Shaping a nanobody against a bacterial helix-turn-helix protein

Our target is a bacterial DNA-binding protein with a helix-turn-helix domain, and the chain we use may be only part of the full protein. The site we follow spans several helices, the loops beside them and a short strand at the end of the chain.

The target sequence: MAEGTQITPEDLDLASPFEKYEGKGLREAREELERDLIQRAISRSRGNISKAAEELGISRPTLYEMMERLKIIKKEV

The starting nanobody: DVQLVESGGGLVQPGGSLRLSCAASGDISSLLDVGWYRQAPGKQRELVATINQRGSTDYADSVKGRFTISRDNAKNTVYLQMNSLRPEDTAVYYCNAYRWSASGGLERYWGQGTLVTVSS

Predicted complex (target, then binder):
């Protein structure tokens, strides 16, 4: 019985998902999350921008703007 | 690799029309989204219009109802029909396309641009 024990995020194994945001300001953490979500959606859709935008719940023009701002595509071929 | 070449720019009076073409050196049917961006002197590049593989289109609010993007896979060409042109449409217009690489990454291609000047 765990009486009087305070549960911490580490006890629930919740710290892992949030470790990449520690020490960041709100803007930096938001950008990191946005970049991660966009990269995952693009990868899952194999580059289909319409499908990626739909998954993210945003318009295609919005996704294009975010990709530019967050520097998602660094390879200009 | 894919090479994109824009054409059709020029000088036109307000209210006039131009049609821009973007010819691809590779098979355009393998390209994903294709679009037009523009950049006026001293301003940031902005998205104008896009068209995907299925022909679905999106437009910037500033050009809706005046510009029409279309795609002709048989000619390996994407077009931007620009009607009712205004001085604020003056910019270098760039064609842009995406491809999913064999190695599993998204690649983006740009043309060299074509100048559109709308002036009396």
């Amino acid at each position: 019985m765990a009486e009087g024990t305070q549960i911490t995020p580490e006890d629930l194994d919740l710290a892992s998902p949030f470790e990449k945001y520690e020490g960041k300001g709100l803007r930096e953490a938001r950008e990191e999350l946005e970049r991660d979500l966009i990269q995952r959606a693009i990868s899952r859709s194999r580059g289909n921008i319409s499908k990626a935008a739909e998954e993210l719940g945003i318009s295609r023009p919005t996704l294009y703007e975010m990709m530019e701002r967050l520097k998602i595509i660094k390879k200009e071929v | 690799d894919v090479q994109l070449v824009e054409s059709g720019g020029g000088l036109v009076q307000p209210g006039g029309s131009l049609r821009l073409s973007c010819a691809a050196s590779g098979d355009i049917s393998s390209l994903l989204d294709v679009g037009w961006y523009r950049q006026a002197p001293g301003k940031q590049r902005e998205l104008v219009a896009t068209i995907n593989q299925r022909g679905s289109t999106d437009y910037a609010d500033s050009v809706k109802g005046r510009f029409t993007i279309s795609r002709d896979n048989a000619k390996n060409t994407v077009y931007l029909q620009m009607n009712s042109l205004r001085p604020e449409d003056t910019a270098v217009y760039y064609c842009n396309a995406y491809r999913w690489s064999a190695s599993g990454g998204l690649e983006r291609y740009w043309g060299q641009g074509t100048l559109v000047t709308v002036s009396s």

Residues are numbered sequentially along each chain, with no antibody numbering scheme. All structures and binding effects here come from computation, not experiment. Substitutions are always in the binder, and each variant is built on and compared with the current lead, the best design so far. The starting nanobody has no reliably predicted position on the target, so we cannot say what its residues touch.

We begin with D58Y/Y98M, which puts a ring in place of a CDR2 acid and a flexible chain in place of a CDR3 ring. The variant ranks lower than the start, with no dependable pose to explain why.

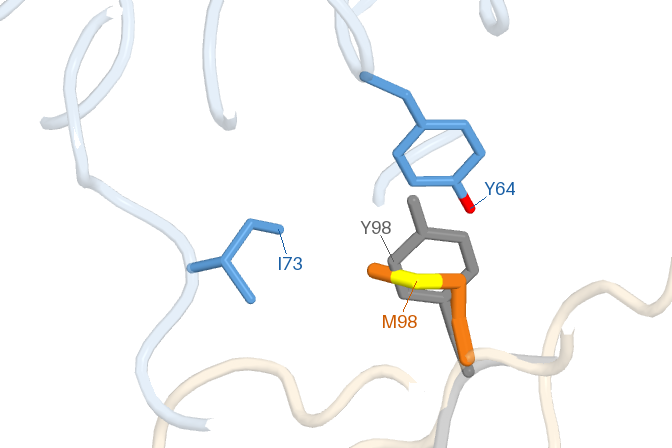
Y98M near target Y64 and I73, with the old binder laid onto the new pose, the old side chain gray, the new one orange and target residues blue. These views use one predicted model apiece and draw its polar contacts as dashes; the discussion ignores those that don't recur across predictions.

S56H/Y109S enlarges a CDR2 serine and shrinks a CDR3 tyrosine. It scores below the start, and its placement stays uncertain.

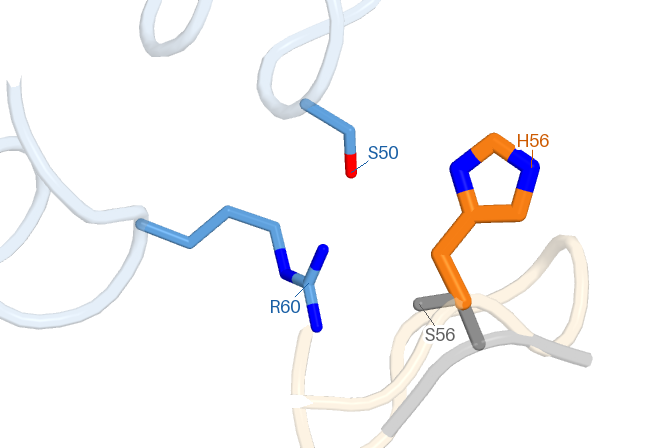
S56H with target S50 and R60.

Y98F/Y109I makes two CDR3 tyrosines purely hydrophobic. This is predicted to weaken binding, again without contacts we can trust.

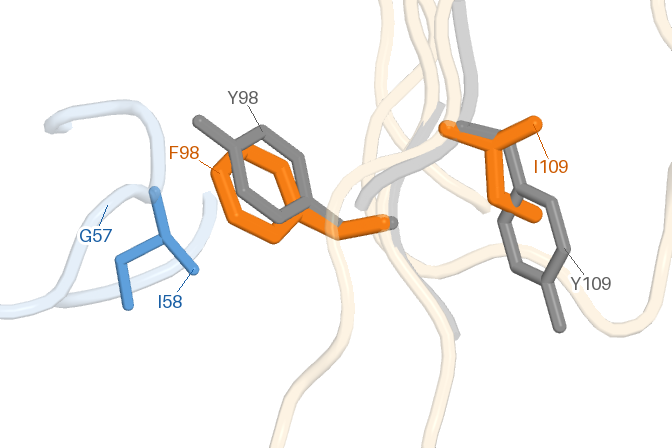
Y98F/Y109I with target G57 and I58, the old binder laid onto the new pose.

R108Y trades a positive charge in CDR3 for an aromatic ring. The result is inferior by the score, and no clear pose emerges.

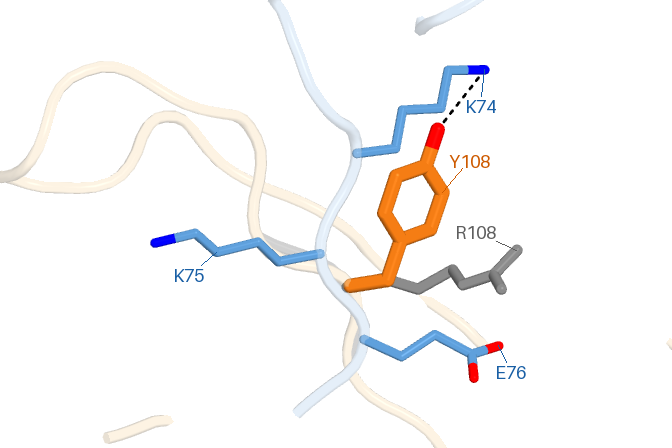
R108Y with target K74, K75 and E76, the old binder laid onto the new pose.

I51F/D58S/L106D adds bulk and removes an acid in CDR2, while charging a hydrophobic CDR3 position. It ranks lower, and its binding mode is unresolved.

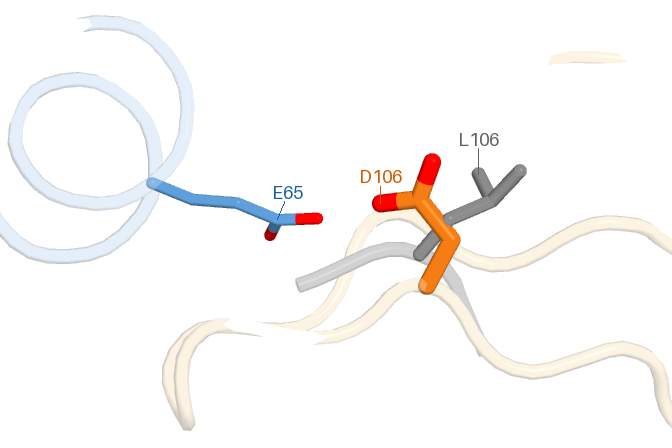
L106D with target E65, the old binder laid onto the new pose.

T50Y/N52Y replaces two small polar CDR2 residues with tyrosines. The variant is predicted to bind more weakly and has no settled position.

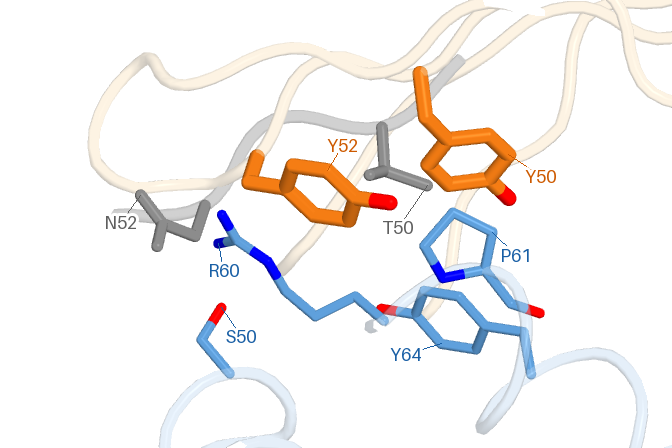
T50Y/N52Y with target S50, R60, P61 and Y64.

L32G removes a side chain from CDR1. It scores above the start and becomes the current lead. We now have a credible pose, although G32 itself makes no lasting target contact. Perhaps the leucine was in the way, or glycine lets the loop take a more suitable shape.

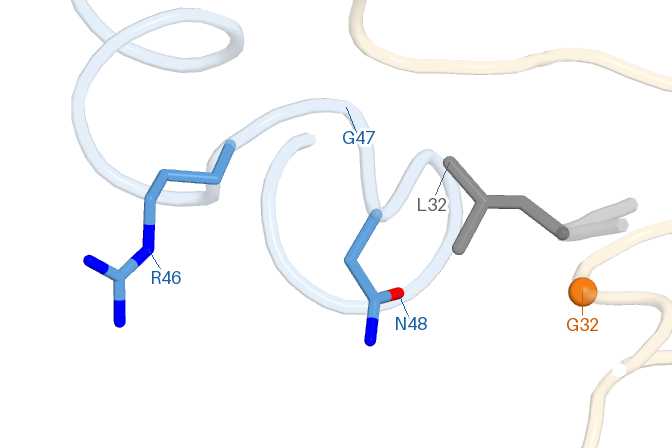
L32G with target R46, G47 and N48.

W100Q/E107L/R108K changes CDR3. In the lead, W100 rests against target I42, S43, R46 and G47, and E107 against target K75. Binder R108 forms salt bridges with target E68 and E76, touches I73 and makes backbone hydrogen bonds with K75 and V77. The variant ranks far lower, and the pose becomes unreliable. Losing the broad tryptophan ring is a plausible cause, but the substitutions are not separated here.

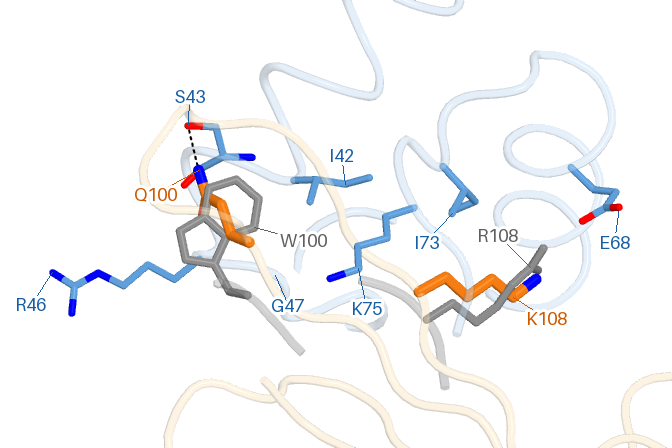
W100Q and R108K with target I42, S43, R46, G47, E68 and K75.

Next is D58Y/L106I. Binder D58 pairs with the charge of target R60 and touches P61, while L106 sits against target I42, I49 and I73 and bonds to the K74 backbone. The pair is predicted to strengthen binding and is carried forward. Y58 gives up the salt bridge but stays on P61, and I106 keeps I42, I49 and the backbone bond. Binder D33 and T50 now reach target Y64, and binder R108 lies against E76. A ring against proline is often favorable, though either substitution could be responsible.

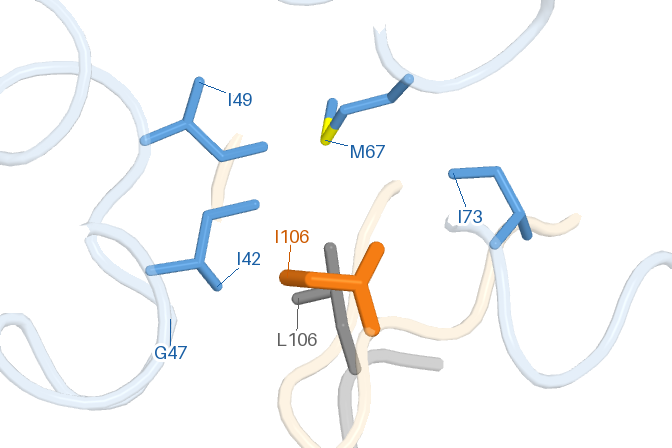
L106I with target I42, I49, M67 and I73.

Y98M, now alone, replaces a tyrosine lying among target I49, Y64, M67 and I73. It scores far below the current lead, with no trustworthy pose. This hydrophobic patch seems to need the broad, rigid tyrosine side chain, for which a flexible methionine is a poor substitute.

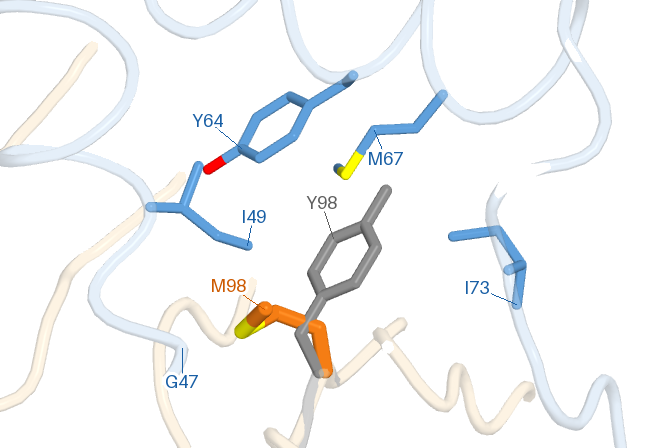
Y98M laid onto the earlier pose, with target I49, Y64, M67 and I73.

Y58F takes the hydroxyl off the ring that touches target P61. The score is essentially unchanged, and the lead keeps tyrosine. Phenylalanine makes the same contact, suggesting that the hydroxyl adds little.

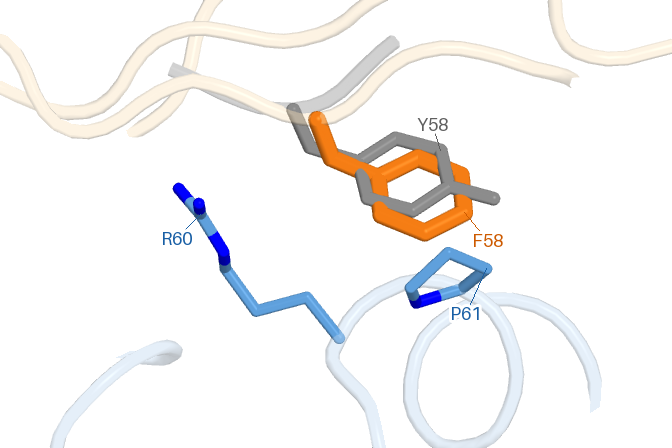
Y58F with target R60 and P61.

In N52D/G105D/E107L, the outgoing N52 hydrogen-bonds to target S50, G105 grazes target K74, and E107 leans on target K75. This variant is superior by the score and takes the lead. D52 hydrogen-bonds to target N48 and nestles against N48 and S50, D105 lies against K74, and L107 only brushes K74 and K75. Binder D33 gains hydrogen bonds to target S50, while those from binder T50 to Y64 and binder S103 to K74 disappear. The gain may come from the richer polar network around S50, or from placing an acid beside a lysine.

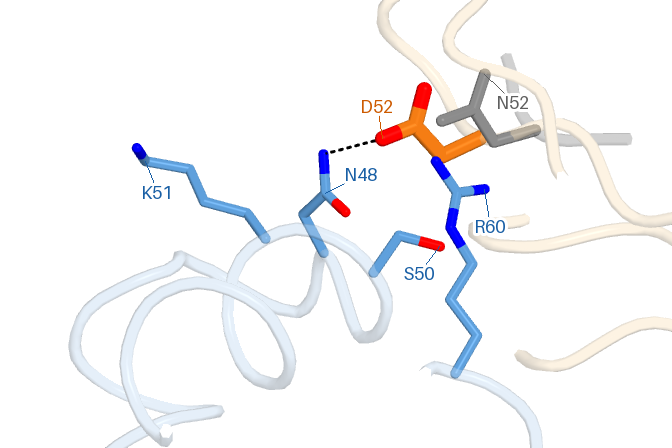
N52D with target N48, S50, K51 and R60.

S101D/R108K alters a serine with no stable target contact and the arginine that bridges target E68 and E76, touches I73 and bonds to the V77 backbone. The variant is predicted to bind more tightly, so both substitutions stay. K108 retains both salt bridges and makes backbone bonds with K75 and V77, and binder I106 now touches I73. D101 makes no steady contact. Lysine may fit better beside the target strand, but we cannot exclude an indirect effect of D101.

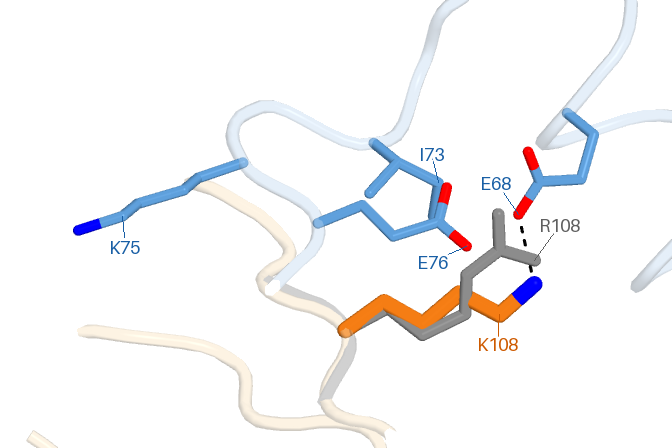
R108K with target E68, I73, K75 and E76.

D52E/K108S lengthens the acid beside target N48 and S50 and removes the charge facing E68 and E76. It ranks far lower and cannot be placed with confidence. Lost salt bridges, a crowded position 52 or both could account for that.

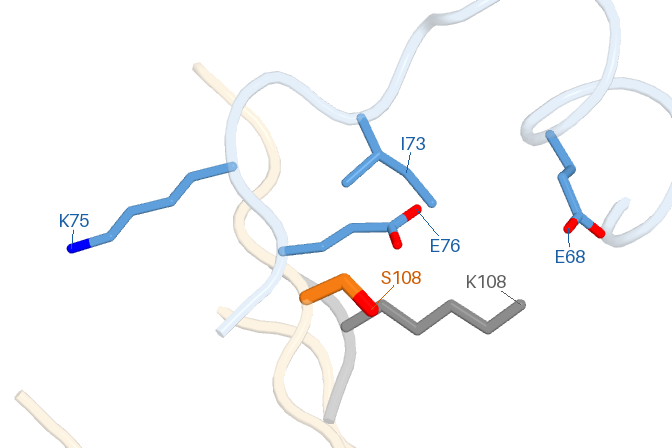
K108S with target E68, I73, K75 and E76.

D52E/S56Y combines the same longer acid with a ring in place of the CDR2 serine that hydrogen-bonds to target R60. Predicted binding is much weaker, and the pose is again uncertain. Glutamate at 52 is suspect in both variants, though neither tests it alone.

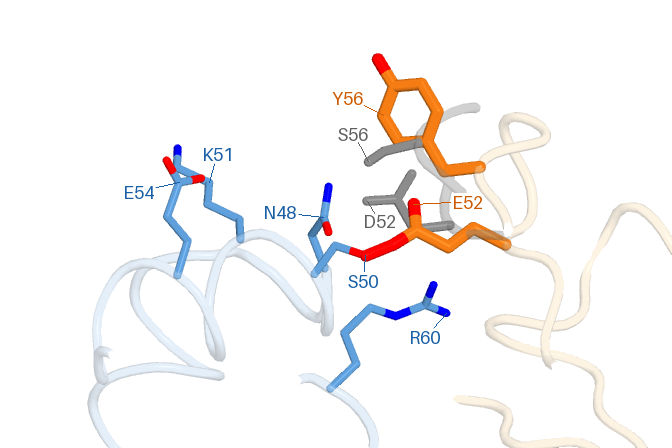
D52E/S56Y with target N48, S50, K51, E54 and R60.

R54L/S56I replaces that serine along with an arginine that lies against target K51 and forms a salt bridge with E54, close to the like charge of R60. The variant scores far below the current lead. L54 only skims target N48, and I56 keeps just the backbone bond to R60. Binder D52 gains bonds to S50 and R60, but binder D33 loses contacts with target I49 and S50. Hydrophobic side chains appear poorly suited to this charged edge.

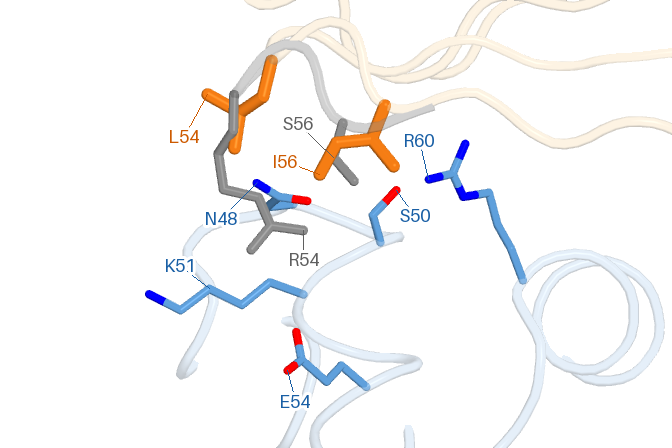
R54L/S56I with target N48, S50, K51, E54 and R60.

W100Y puts a smaller ring where tryptophan covers target S43, R46 and G47. The two rank about level, and tryptophan stays. Tyrosine touches I42, R46 and G47, so either ring seems able to cover this surface.

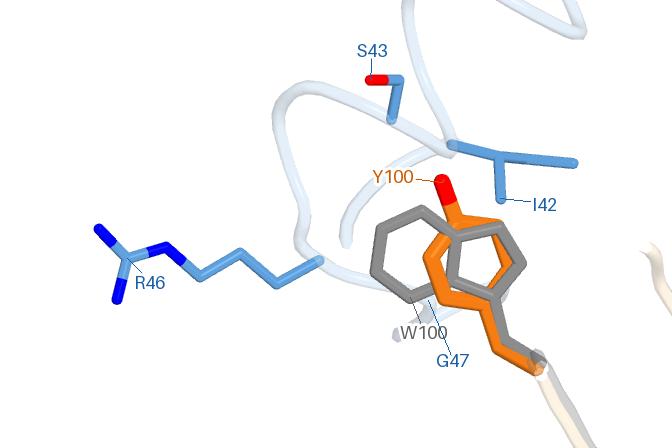
W100Y with target I42, S43, R46 and G47.

R54I/I106L/L107F changes the arginine paired with target E54, the isoleucine against target I42, M67 and I73, and the leucine on target K75. It is far inferior by the score. I54 has no lasting target contact, binder D33 loses part of its hold on S50, and binder D52 loses its bond to N48. Since L106 still meets the hydrophobic patch and F107 still touches K75, losing the arginine is the likeliest cause, though it is not isolated.

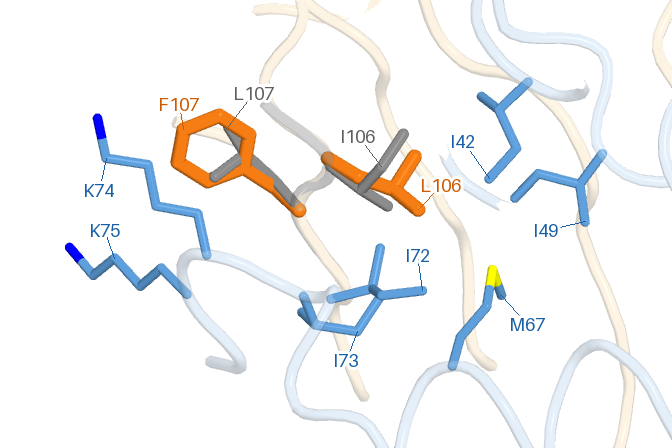
I106L and L107F with target I42, I49, M67, I73, K74 and K75.

L107E restores the original glutamate where leucine touches target K75. Predicted binding hardly moves, and the lead stands. Glutamate makes the same contact, which suggests that E107L contributed little to the earlier gain.

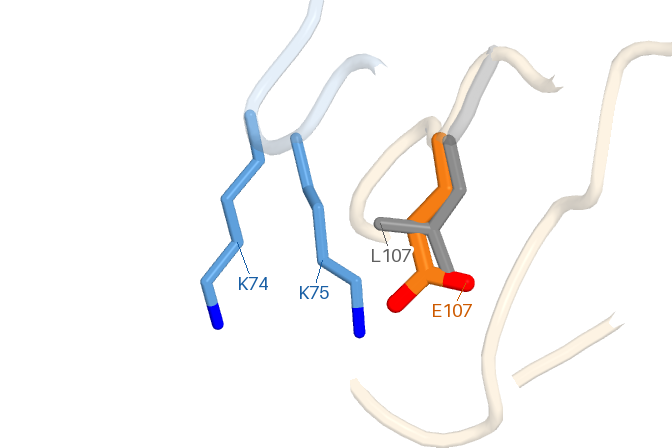
L107E with target K74 and K75.

The best design overall is therefore L32G/N52D/D58Y/S101D/G105D/L106I/E107L/R108K. It ranks far higher than the start and has a confidently predicted interface.

Its sequence: DVQLVESGGGLVQPGGSLRLSCAASGDISSLGDVGWYRQAPGKQRELVATIDQRGSTYYADSVKGRFTISRDNAKNTVYLQMNSLRPEDTAVYYCNAYRWDASGDILKYWGQGTLVTVSS

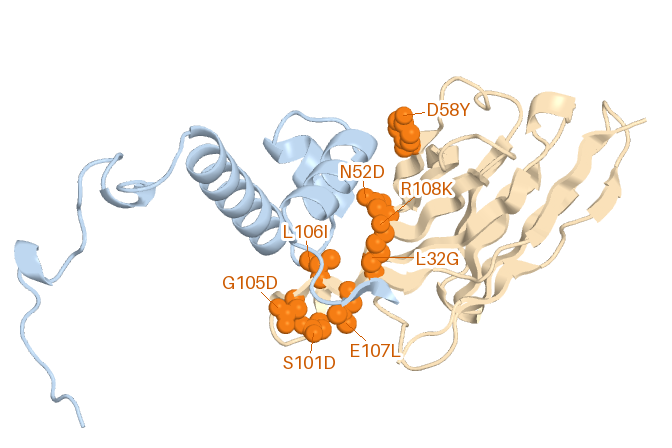
The final complex, with the target pale blue, the binder pale orange and side chains that differ from the start as orange spheres.

So what does this target want? The predictions favor a CDR3 that covers the hydrophobic patch of target I42, I49, Y64, M67 and I73 with tyrosine at binder position 98 and a branched aliphatic residue at 106, flanked by an aromatic ring at 100. The binder backbone at 106, 108 and 110 pairs with the end of the target chain, and a positive side chain at 108, lysine in the best design, meets target E68 and E76.

On the polar side, the predictions favor aspartates at binder 33 and 52 around target N48 and S50, arginine at 54 facing target E54, serine at 56 beside R60, and an aromatic ring at 58 on P61. Glycine is preferred to leucine at binder 32, while 107 accepts leucine or glutamate. They argue most directly against methionine at 98. With less certainty, because these substitutions come in combinations, they also argue against glutamine at 100, glutamate at 52, hydrophobic or bulky replacements at 54 and 56, and losing the charge at 108.